The target is an HTH merR-type domain-containing protein from Lachnospiraceae.

Target sequence: MKIKDVEKQVGISKANIRFYEEEGLIHPARNQENNYREYSESDVEQLREIKKLRLIGIPVQEIKDIYENRLRLYRKHYLTD

Starting antibody Fv, numbered sequentially along each chain: VH: QVQLLESGAELARPGASVKLSCKASGYDFADYVMQWVRQRPGQGLEWIGAIFPANGKTRYSQKFKGKATLTADTSSSTASMQLSSLASEDSAVYYCARNGVFDLYWGQGTSVTVSS VL: DIQMTQSPSSLSASLGGKVTITCKANQDIDDYLAWYQHKPGKGPRLLIYYASDLESGISSRFSGSGSGRDYSFSISNLEPEDAATYYCLQDYEDPWTFGGGTKLEIK

A model of the two together, with the target as the first chain:
């Protein structure tokens, strides 16, 4: 999915999306033919969650902490189960 | 409604610094990227950089690294640009603009004149 | 960086006429191109975004087209208030770059 379509679906500007990418909150791939960013369903779902958290006033740093904690809990689950 | 009110005209000497402000209202200031653009007399528009007020992160045009410093104060809903080591080439009108999803709302511009 | 070549740099046209301005990018920008009207003493005014989408509140006398690297902008039924400088802007990637501008005079 191209960033234009992500903007329309999620209602977050491409400028914001690129700052979220820089923060490590999404990891779009690059199209091998034209080097455009491609956004996965996981990226879109993450952006929807970021939007919800921002709307209720959660600071970006806390969103990063939540994301990193989920990655930590995911690793614990696979290592212990 | 979205409004961006830029600070008043600046007159400065070569080598000085100035700080331009852009006060936002009518939207959640922290959640929208702010862009900065200038136009020198008789020239076209040039992009300076952008700031995301929620985390203070910035991007700069390579030409303006070391010249411009972008900051944002979410408590006052004010974005600022400091221009350092002013030269005559920095005489221009400077604009802030809020980046929406499909729109860009512009301030009225701040004139900076650098003369001896 | 993406370079935008805008043509012509100036033009003069009659009331009620039509003009066309072009911008060419040095790489594919996937329709991330906007057209702005700029008058002295005012901030630029967005007319067209995503190459062809008309901004809310803007007259349908303004139109945009193109794709890839080649983009066009037209004003039909020219009015006196259309005298301005017009710019294209690519916002596909940083740094943003503008075309050199087209100064339109109405005679």
């Amino acid at each position: 999915m191209k960033i234009k379509d992500v903007e329309k679906q999620v209602g977050i500007s491409k400028a914001n999306i690129r700052f979220y990418e820089e923060e490590g909150l999404i990891h779009p791939a690059r199209n091998q033919e034209n080097n455009y960013r491609e956004y996965s369903e996981s990226d879109v779902e993450q952006l929807r969650e970021i939007k919800k958290l921002r709307l209720i006033g959660i600071p970006v740093q806390e969103i990063k902490d939540i994301y990193e904690n989920r990655l930590r809990l995911y690793r614990k689950h696979y290592l212990t189960d | 409604q979205v409004q961006l009110l830029e600070s008043g005209a600046e007159l400065a000497r070569p080598g000085a610094s100035v700080k331009l402000s852009c006060k936002a209202s009518g939207y959640d200031f922290a959640d929208y990227v702010m862009q900065w653009v200038r136009q020198r007399p008789g020239q076209g528009l040039e992009w300076i950089g952008a700031i995301f007020p929620a985390n203070g992160k910035t991007r700069y045009s390579q030409k303006f690294k070391g010249k411009a410093t972008l900051t944002a104060d979410t408590s006052s809903s004010t974005a600022s640009m400091q221009l350092s080591s002013l030269a005559s080439e920095d005489s221009a009108v400077y604009y802030c603009a809020r980046n929406g999803v499909f729109d860009l709302y512009w301030g009225q511009g701040t004139s900076v004149t650098v003369s001896s | 960086d993406i370079q935008m070549t805008q043509s012509p740099s100036s033009l003069s046209a009659s009331l009620g006429g039509k003009v066309t301005i072009t911008c060419k990018a040095n790489q594919d920008i996937d329709d991330y191109l906007a057209w702005y009207q700029h008058k002295p003493g005012k901030g630029p005014r967005l007319l067209i975004y995503y190459a062809s989408d008309l901004e809310s509140g803007i007259s349908s006398r303004f139109s945009g087209s193109g794709s890839g690297r080649d983009y066009s902008f037209s004003i039909s039924n020219l009015e006196p208030e259309d005298a301005a400088t017009y710019y294209c802007l690519q916002d596909y990637e940083d740094p943003w770059t503008f075309g050199g501008g087209t100064k339109l005079e109405i005679k």

Every structure and binding outcome here comes from prediction rather than measurement.

Does heavy-chain Ile51→Val, at a residue that only grazes the target's Phe19, weaken binding? No, predicted binding looks unaffected. Valine grazes the same ring, so the extra carbon of isoleucine probably contributes little. The starting design stays, as a tie is not carried forward.

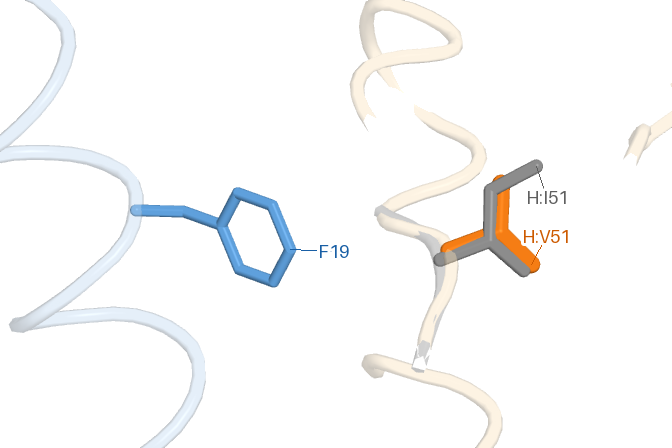
Heavy-chain Ile51→Val beside target Phe19, with the old side chain gray, the new one orange and the target's residues blue. In every panel, a dashed line is a polar contact in that particular model; the text counts only contacts that most of the models share.

Light-chain Tyr32 rests against target Ile3 and Lys14, so what is the net effect of Tyr32→Leu? The prediction shows no net effect. Leucine keeps Ile3 and loses Lys14, while light-chain Tyr50 gains a hydrogen bond to the target's Lys4 backbone and light-chain Glu93 gains salt bridges to target Arg30 and Arg37. These may offset the missing ring.

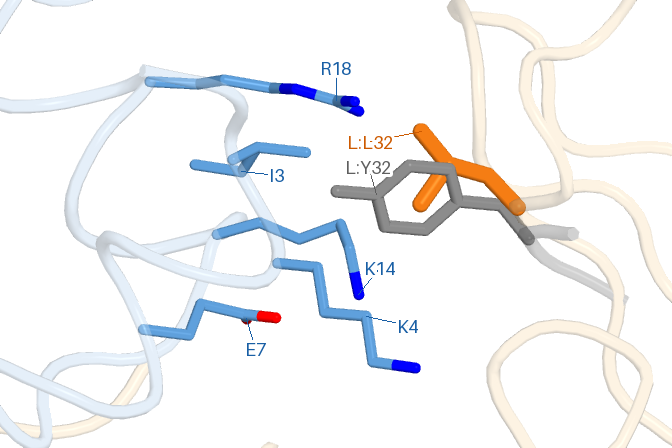
Light-chain Tyr32→Leu with target Ile3, Lys4, Glu7, Lys14 and Arg18.

Heavy-chain Arg59 lies against target Arg18 and Phe19, hydrogen-bonds to the Arg18 backbone and forms a salt bridge with Glu22. Which way does Arg59→Gly move binding? Sharply downward, in the prediction. Glycine makes no lasting contact, and heavy-chain Phe52 loses touch with target Val60. The long arginine side chain probably supplies packing and polar bonds that glycine cannot replace.

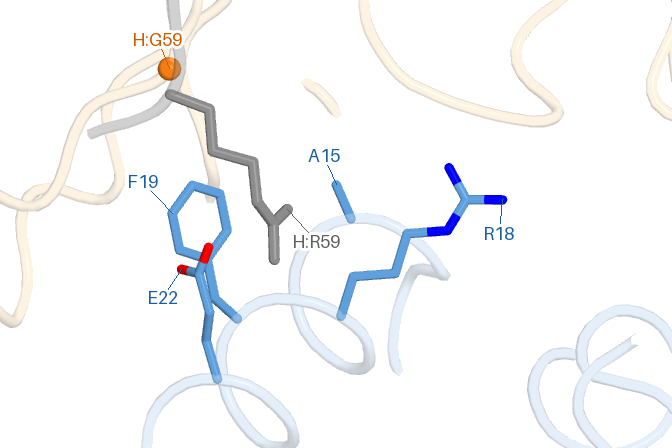
Heavy-chain Arg59→Gly with target Ala15, Arg18, Phe19 and Glu22.

Heavy-chain Val33 nestles against target Ala15, Asn16 and Phe19, its backbone hydrogen-bonded to Asn16. Is Val33→Trp likely to be harmful? Yes, predicted binding is far worse. The variant cannot be placed reliably on the target, so its contacts are unknown. Tryptophan may simply be too large for a spot so close to the target's helix.

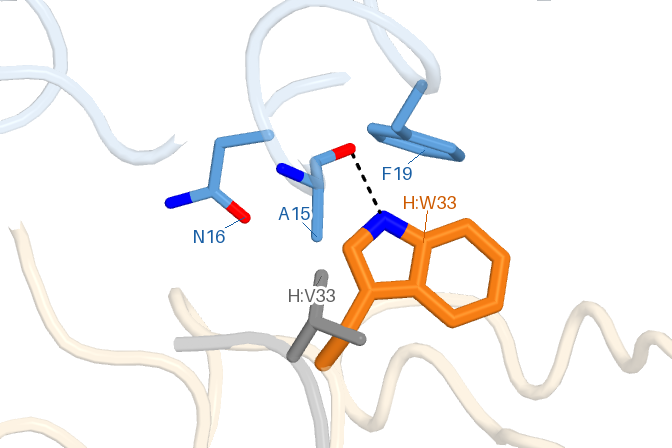
Heavy-chain Val33→Trp with target Ala15, Asn16 and Phe19.

Does light-chain Asp31→Gln, at a residue with no stable target contact, weaken binding? No, computed binding is about the same. Glutamine finds no partner either, which probably explains why removing the charge matters so little.

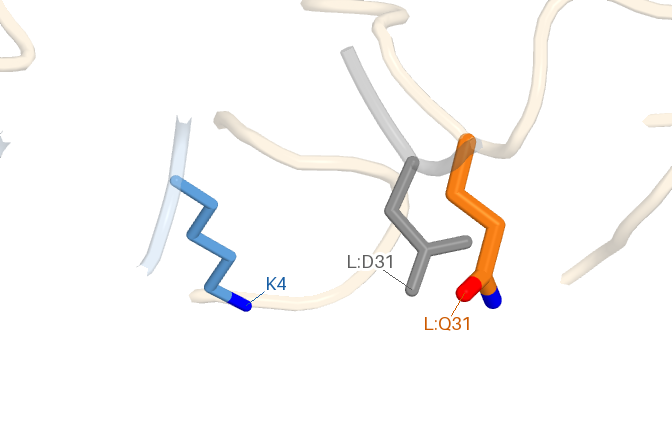
Light-chain Asp31→Gln with target Lys4.

Heavy-chain Phe52 touches target Phe19, Tyr20 and Val60, while heavy-chain Asn55 hydrogen-bonds to target Glu23. What is the net effect of Phe52→Leu + Asn55→Asp? A net gain in predicted binding, making this the best design so far.

Leucine keeps only Phe19. Aspartate touches Val60 but sits near the similarly negative Glu23, which loses its salt bridge to heavy-chain Lys57. These contacts do not explain the gain, and neither substitution can be credited alone.

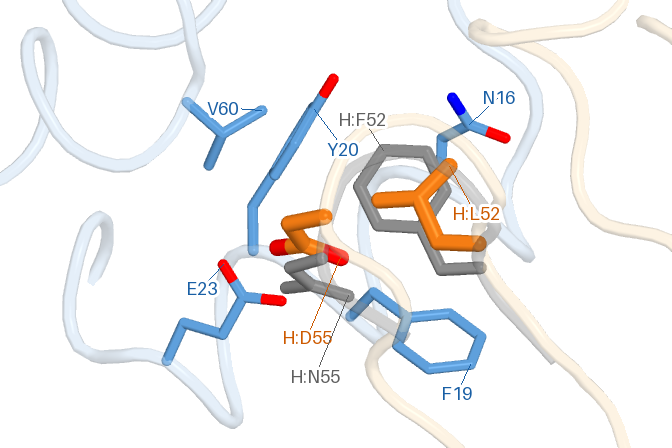
Heavy-chain Phe52→Leu + Asn55→Asp with target Asn16, Phe19, Tyr20, Glu23 and Val60.

Light-chain Asp30 touches target Lys2 and Tyr36, with a salt bridge to the first and a backbone hydrogen bond to the second. In which direction does Asp30→Ile take binding? Downward: modelled binding deteriorates greatly. Isoleucine leans on target Asn34 and Tyr36 but makes neither polar bond. Elsewhere, heavy-chain Phe102 reaches target Lys4, and heavy-chain Arg59 stops packing against target Glu22. The likeliest cost is leaving Lys2 without its acidic partner.

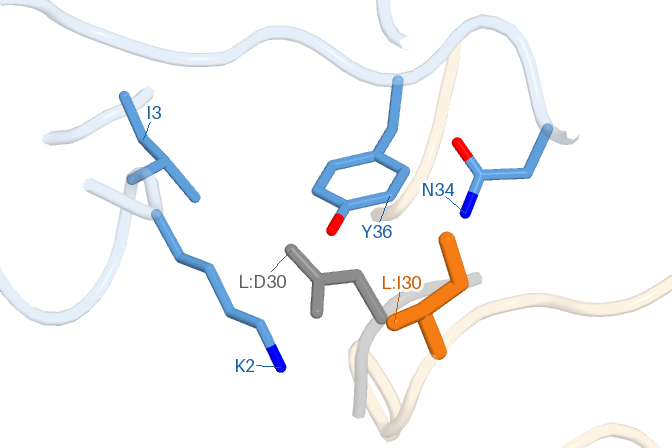
Light-chain Asp30→Ile with target Lys2, Ile3, Asn34 and Tyr36.

Heavy-chain Leu52 sits against target Phe19, and light-chain Glu93 forms salt bridges with target Arg30 and Arg37. Is heavy-chain Leu52→Tyr + light-chain Glu93→Ser likely to hurt? Yes, the expected harm is large, and no dependable arrangement of the complex emerges. Tyrosine may crowd its site, and serine lacks the charge to pair with the arginines, but this trial cannot separate the effects.

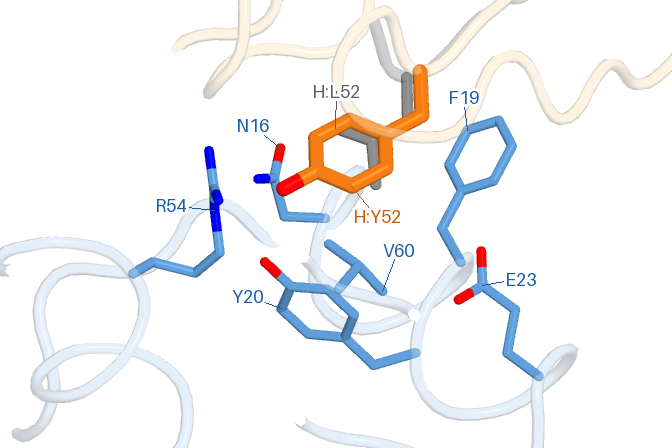
Heavy-chain Leu52→Tyr, laid onto the earlier design's pose, with target Asn16, Phe19, Tyr20, Glu23, Arg54 and Val60.

Heavy-chain Asp55 touches target Val60 and lies near the negative Glu23, so does Asp55→Ser weaken binding? No, it looks unaffected in the prediction. Serine keeps the Val60 contact and removes the pairing of like charges, which suggests that any repulsion costs little.

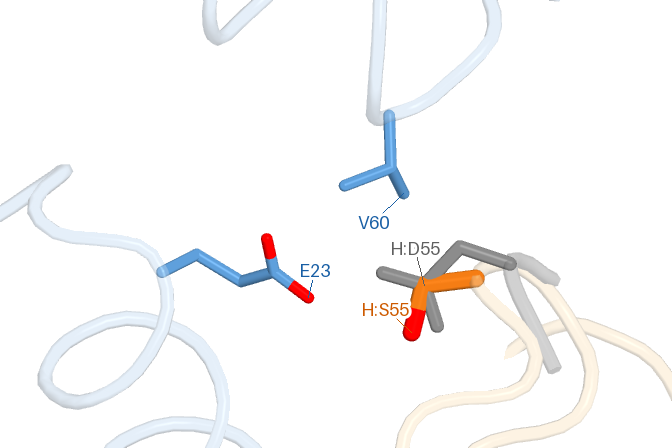
Heavy-chain Asp55→Ser with target Glu23 and Val60.

What is the net effect of heavy-chain Asp55→Gly, which removes that same side chain from beside target Val60 and Glu23? No net effect is predicted. Glycine has no persistent target contact, so even the packing against Val60 seems dispensable in this design. Aspartate stays.

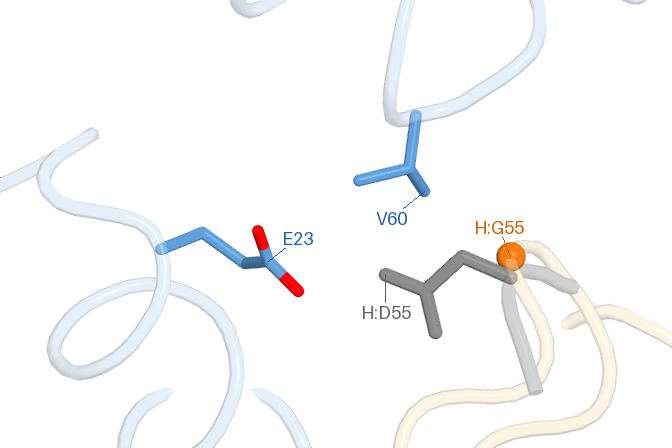
Heavy-chain Asp55→Gly with target Glu23 and Val60.

Heavy-chain Lys57 lies along target Phe19 and Glu23, close to the positive charge of target Lys64. Which way does binding move with Lys57→Leu? Upward: predicted binding improves, and the substitution joins the best design so far.

Leucine keeps Phe19 and Glu23 and adds target Val60. Heavy-chain Asp55 is no longer close to Glu23, and gains a salt bridge to target Arg54 and a hydrogen bond to the Val60 backbone. Heavy-chain Asp31 gives up its own bridge to Arg54, and heavy-chain Arg59 its packing against target Glu22. A nonpolar side chain plausibly suits the Phe19 and Val60 patch while ending the repulsion from Lys64, though the neighbors' rearrangement may also help.

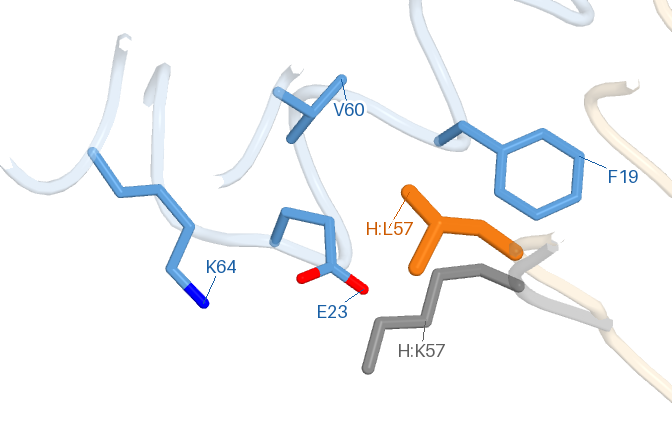
Heavy-chain Lys57→Leu with target Phe19, Glu23, Val60 and Lys64.

Heavy-chain Val101 covers the target's loop at Gly11, Ile12 and Ser13. Is Val101→Asp likely to be harmful? Yes, computed binding is worse. Aspartate only brushes target Glu7 and Ser13. It probably suffers both from lost packing and from bringing a negative charge toward a glutamate.

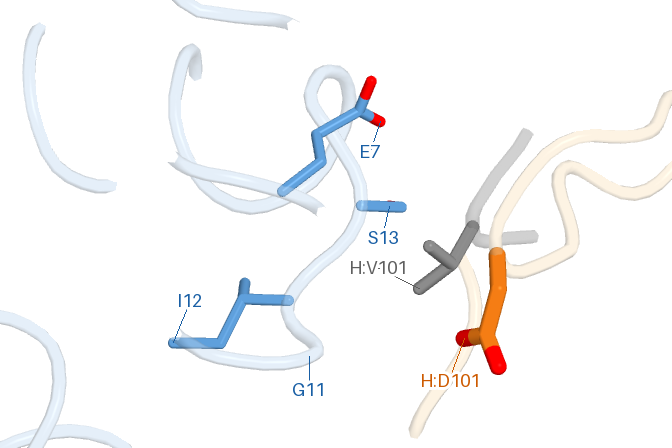
Heavy-chain Val101→Asp with target Glu7, Gly11, Ile12 and Ser13.

Light-chain Asp91 forms a salt bridge with target Lys14. Does Asp91→Gln weaken binding? Yes, the predicted loss is large. The complex is too uncertain to read contacts from, but glutamine is neutral and longer than aspartate, so the missing charge pair is a reasonable suspect.

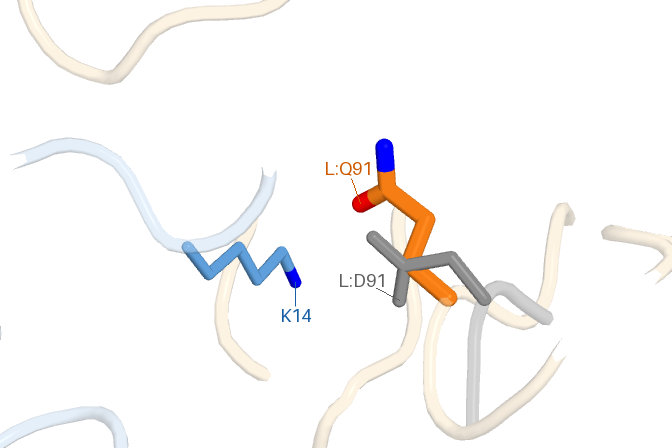
Light-chain Asp91→Gln, laid onto the earlier design's pose, with target Lys14.

Heavy-chain Ala50 tucks against target Phe19, so what is the net effect of Ala50→Phe? A large net loss in predicted binding, with no trustworthy placement on the target. Several antibody side chains already surround Phe19, and there is probably no room for a ring where a methyl group fits.

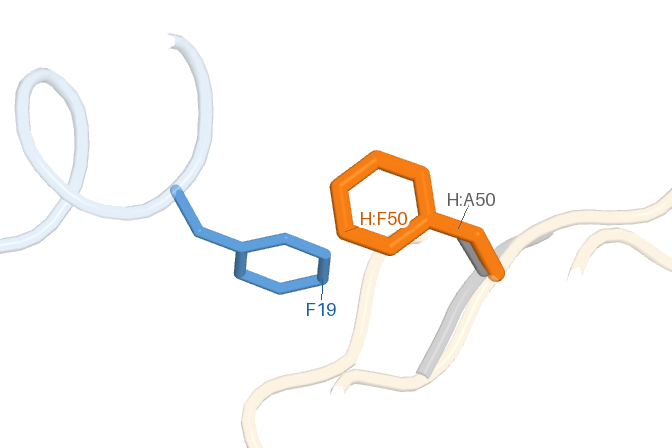
Heavy-chain Ala50→Phe, laid onto the earlier design's pose, with target Phe19.

Heavy-chain Thr58 only skims target Phe19. In which direction does Thr58→Val shift binding? Neither, according to the prediction. The similarly shaped valine also skims the ring, suggesting that threonine's hydroxyl matters little. Light-chain Glu93 loses its salt bridge to target Arg37 without evident cost.

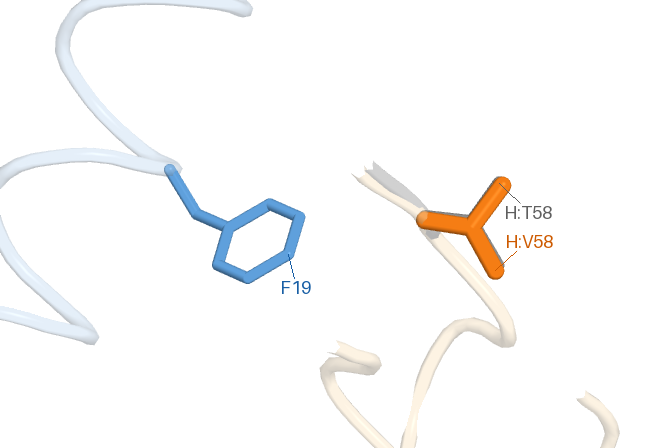
Heavy-chain Thr58→Val with target Phe19.

Heavy-chain Asn99 touches target Ala15, and light-chain Asp28 rests on target Tyr36. Is heavy-chain Asn99→Leu + light-chain Asp28→Trp likely to harm binding? Yes, it is predicted to be far worse.

Both contacts survive, with leucine adding target Lys14 and tryptophan adding target Asn34. Heavy-chain Arg59 regains its salt bridge to target Glu22, and light-chain Asp30 its backbone hydrogen bond to Tyr36. Heavy-chain Val101 replaces heavy-chain Phe102 against target Glu7, while light-chain Tyr50 loses target Ile3. These shifts do not readily explain so large a drop, and neither substitution can be blamed alone.

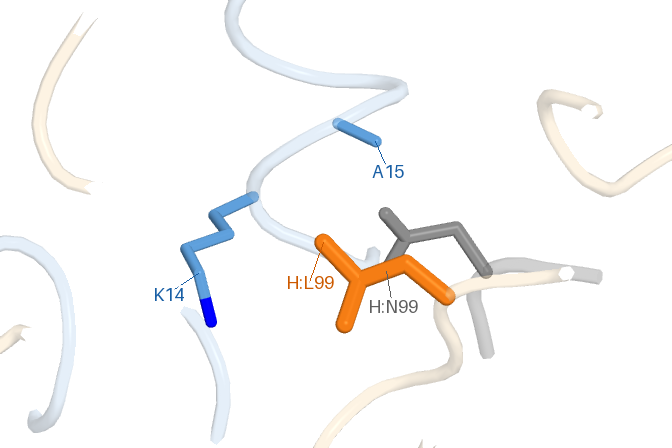
Heavy-chain Asn99→Leu with target Lys14 and Ala15.

The best design overall carries heavy-chain Phe52→Leu + Asn55→Asp + Lys57→Leu, with the light chain unchanged. It is predicted to bind better than the start, and its interface is modelled with confidence.

Final sequence: VH: QVQLLESGAELARPGASVKLSCKASGYDFADYVMQWVRQRPGQGLEWIGAILPADGLTRYSQKFKGKATLTADTSSSTASMQLSSLASEDSAVYYCARNGVFDLYWGQGTSVTVSS VL: DIQMTQSPSSLSASLGGKVTITCKANQDIDDYLAWYQHKPGKGPRLLIYYASDLESGISSRFSGSGSGRDYSFSISNLEPEDAATYYCLQDYEDPWTFGGGTKLEIK

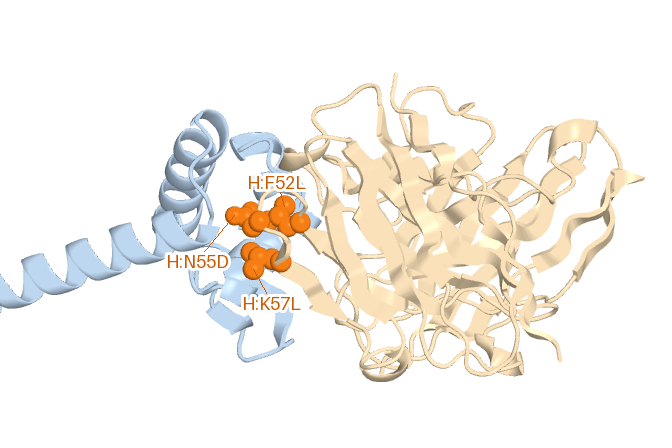
The whole final complex, with the target pale blue, the binder pale orange and the side chains that differ from the start as orange spheres.

So what does this target want from a binder? Around its Phe19 and Val60, the predictions favor nonpolar side chains of modest size: heavy-chain Val33, Ala50, Leu52 and Leu57, with Leu57 the only improvement shown by a single substitution. They also favor keeping the long heavy-chain Arg59 beside target Arg18 and Phe19, and the nonpolar heavy-chain Val101 on the target's Gly11 to Ser13 loop.

Opposite the target's positive charges, the predictions favor acids, especially light-chain Asp30 for target Lys2 and light-chain Asp91 for target Lys14. Light-chain Asp53, Glu93 and Asp94 add further modelled salt bridges, though none is tested alone. Heavy-chain positions 51, 55 and 58 and light-chain positions 31 and 32 tolerate the replacements tried, although position 55 is not retested after it gains its salt bridge.

The predictions argue against large rings at heavy-chain 33 and 50, glycine at heavy-chain 59, an acid at heavy-chain 101, and neutral replacements for light-chain Asp30 or Asp91. They also caution against adding bulk just to gain contacts, since a variant can touch new target residues and still be expected to bind far worse.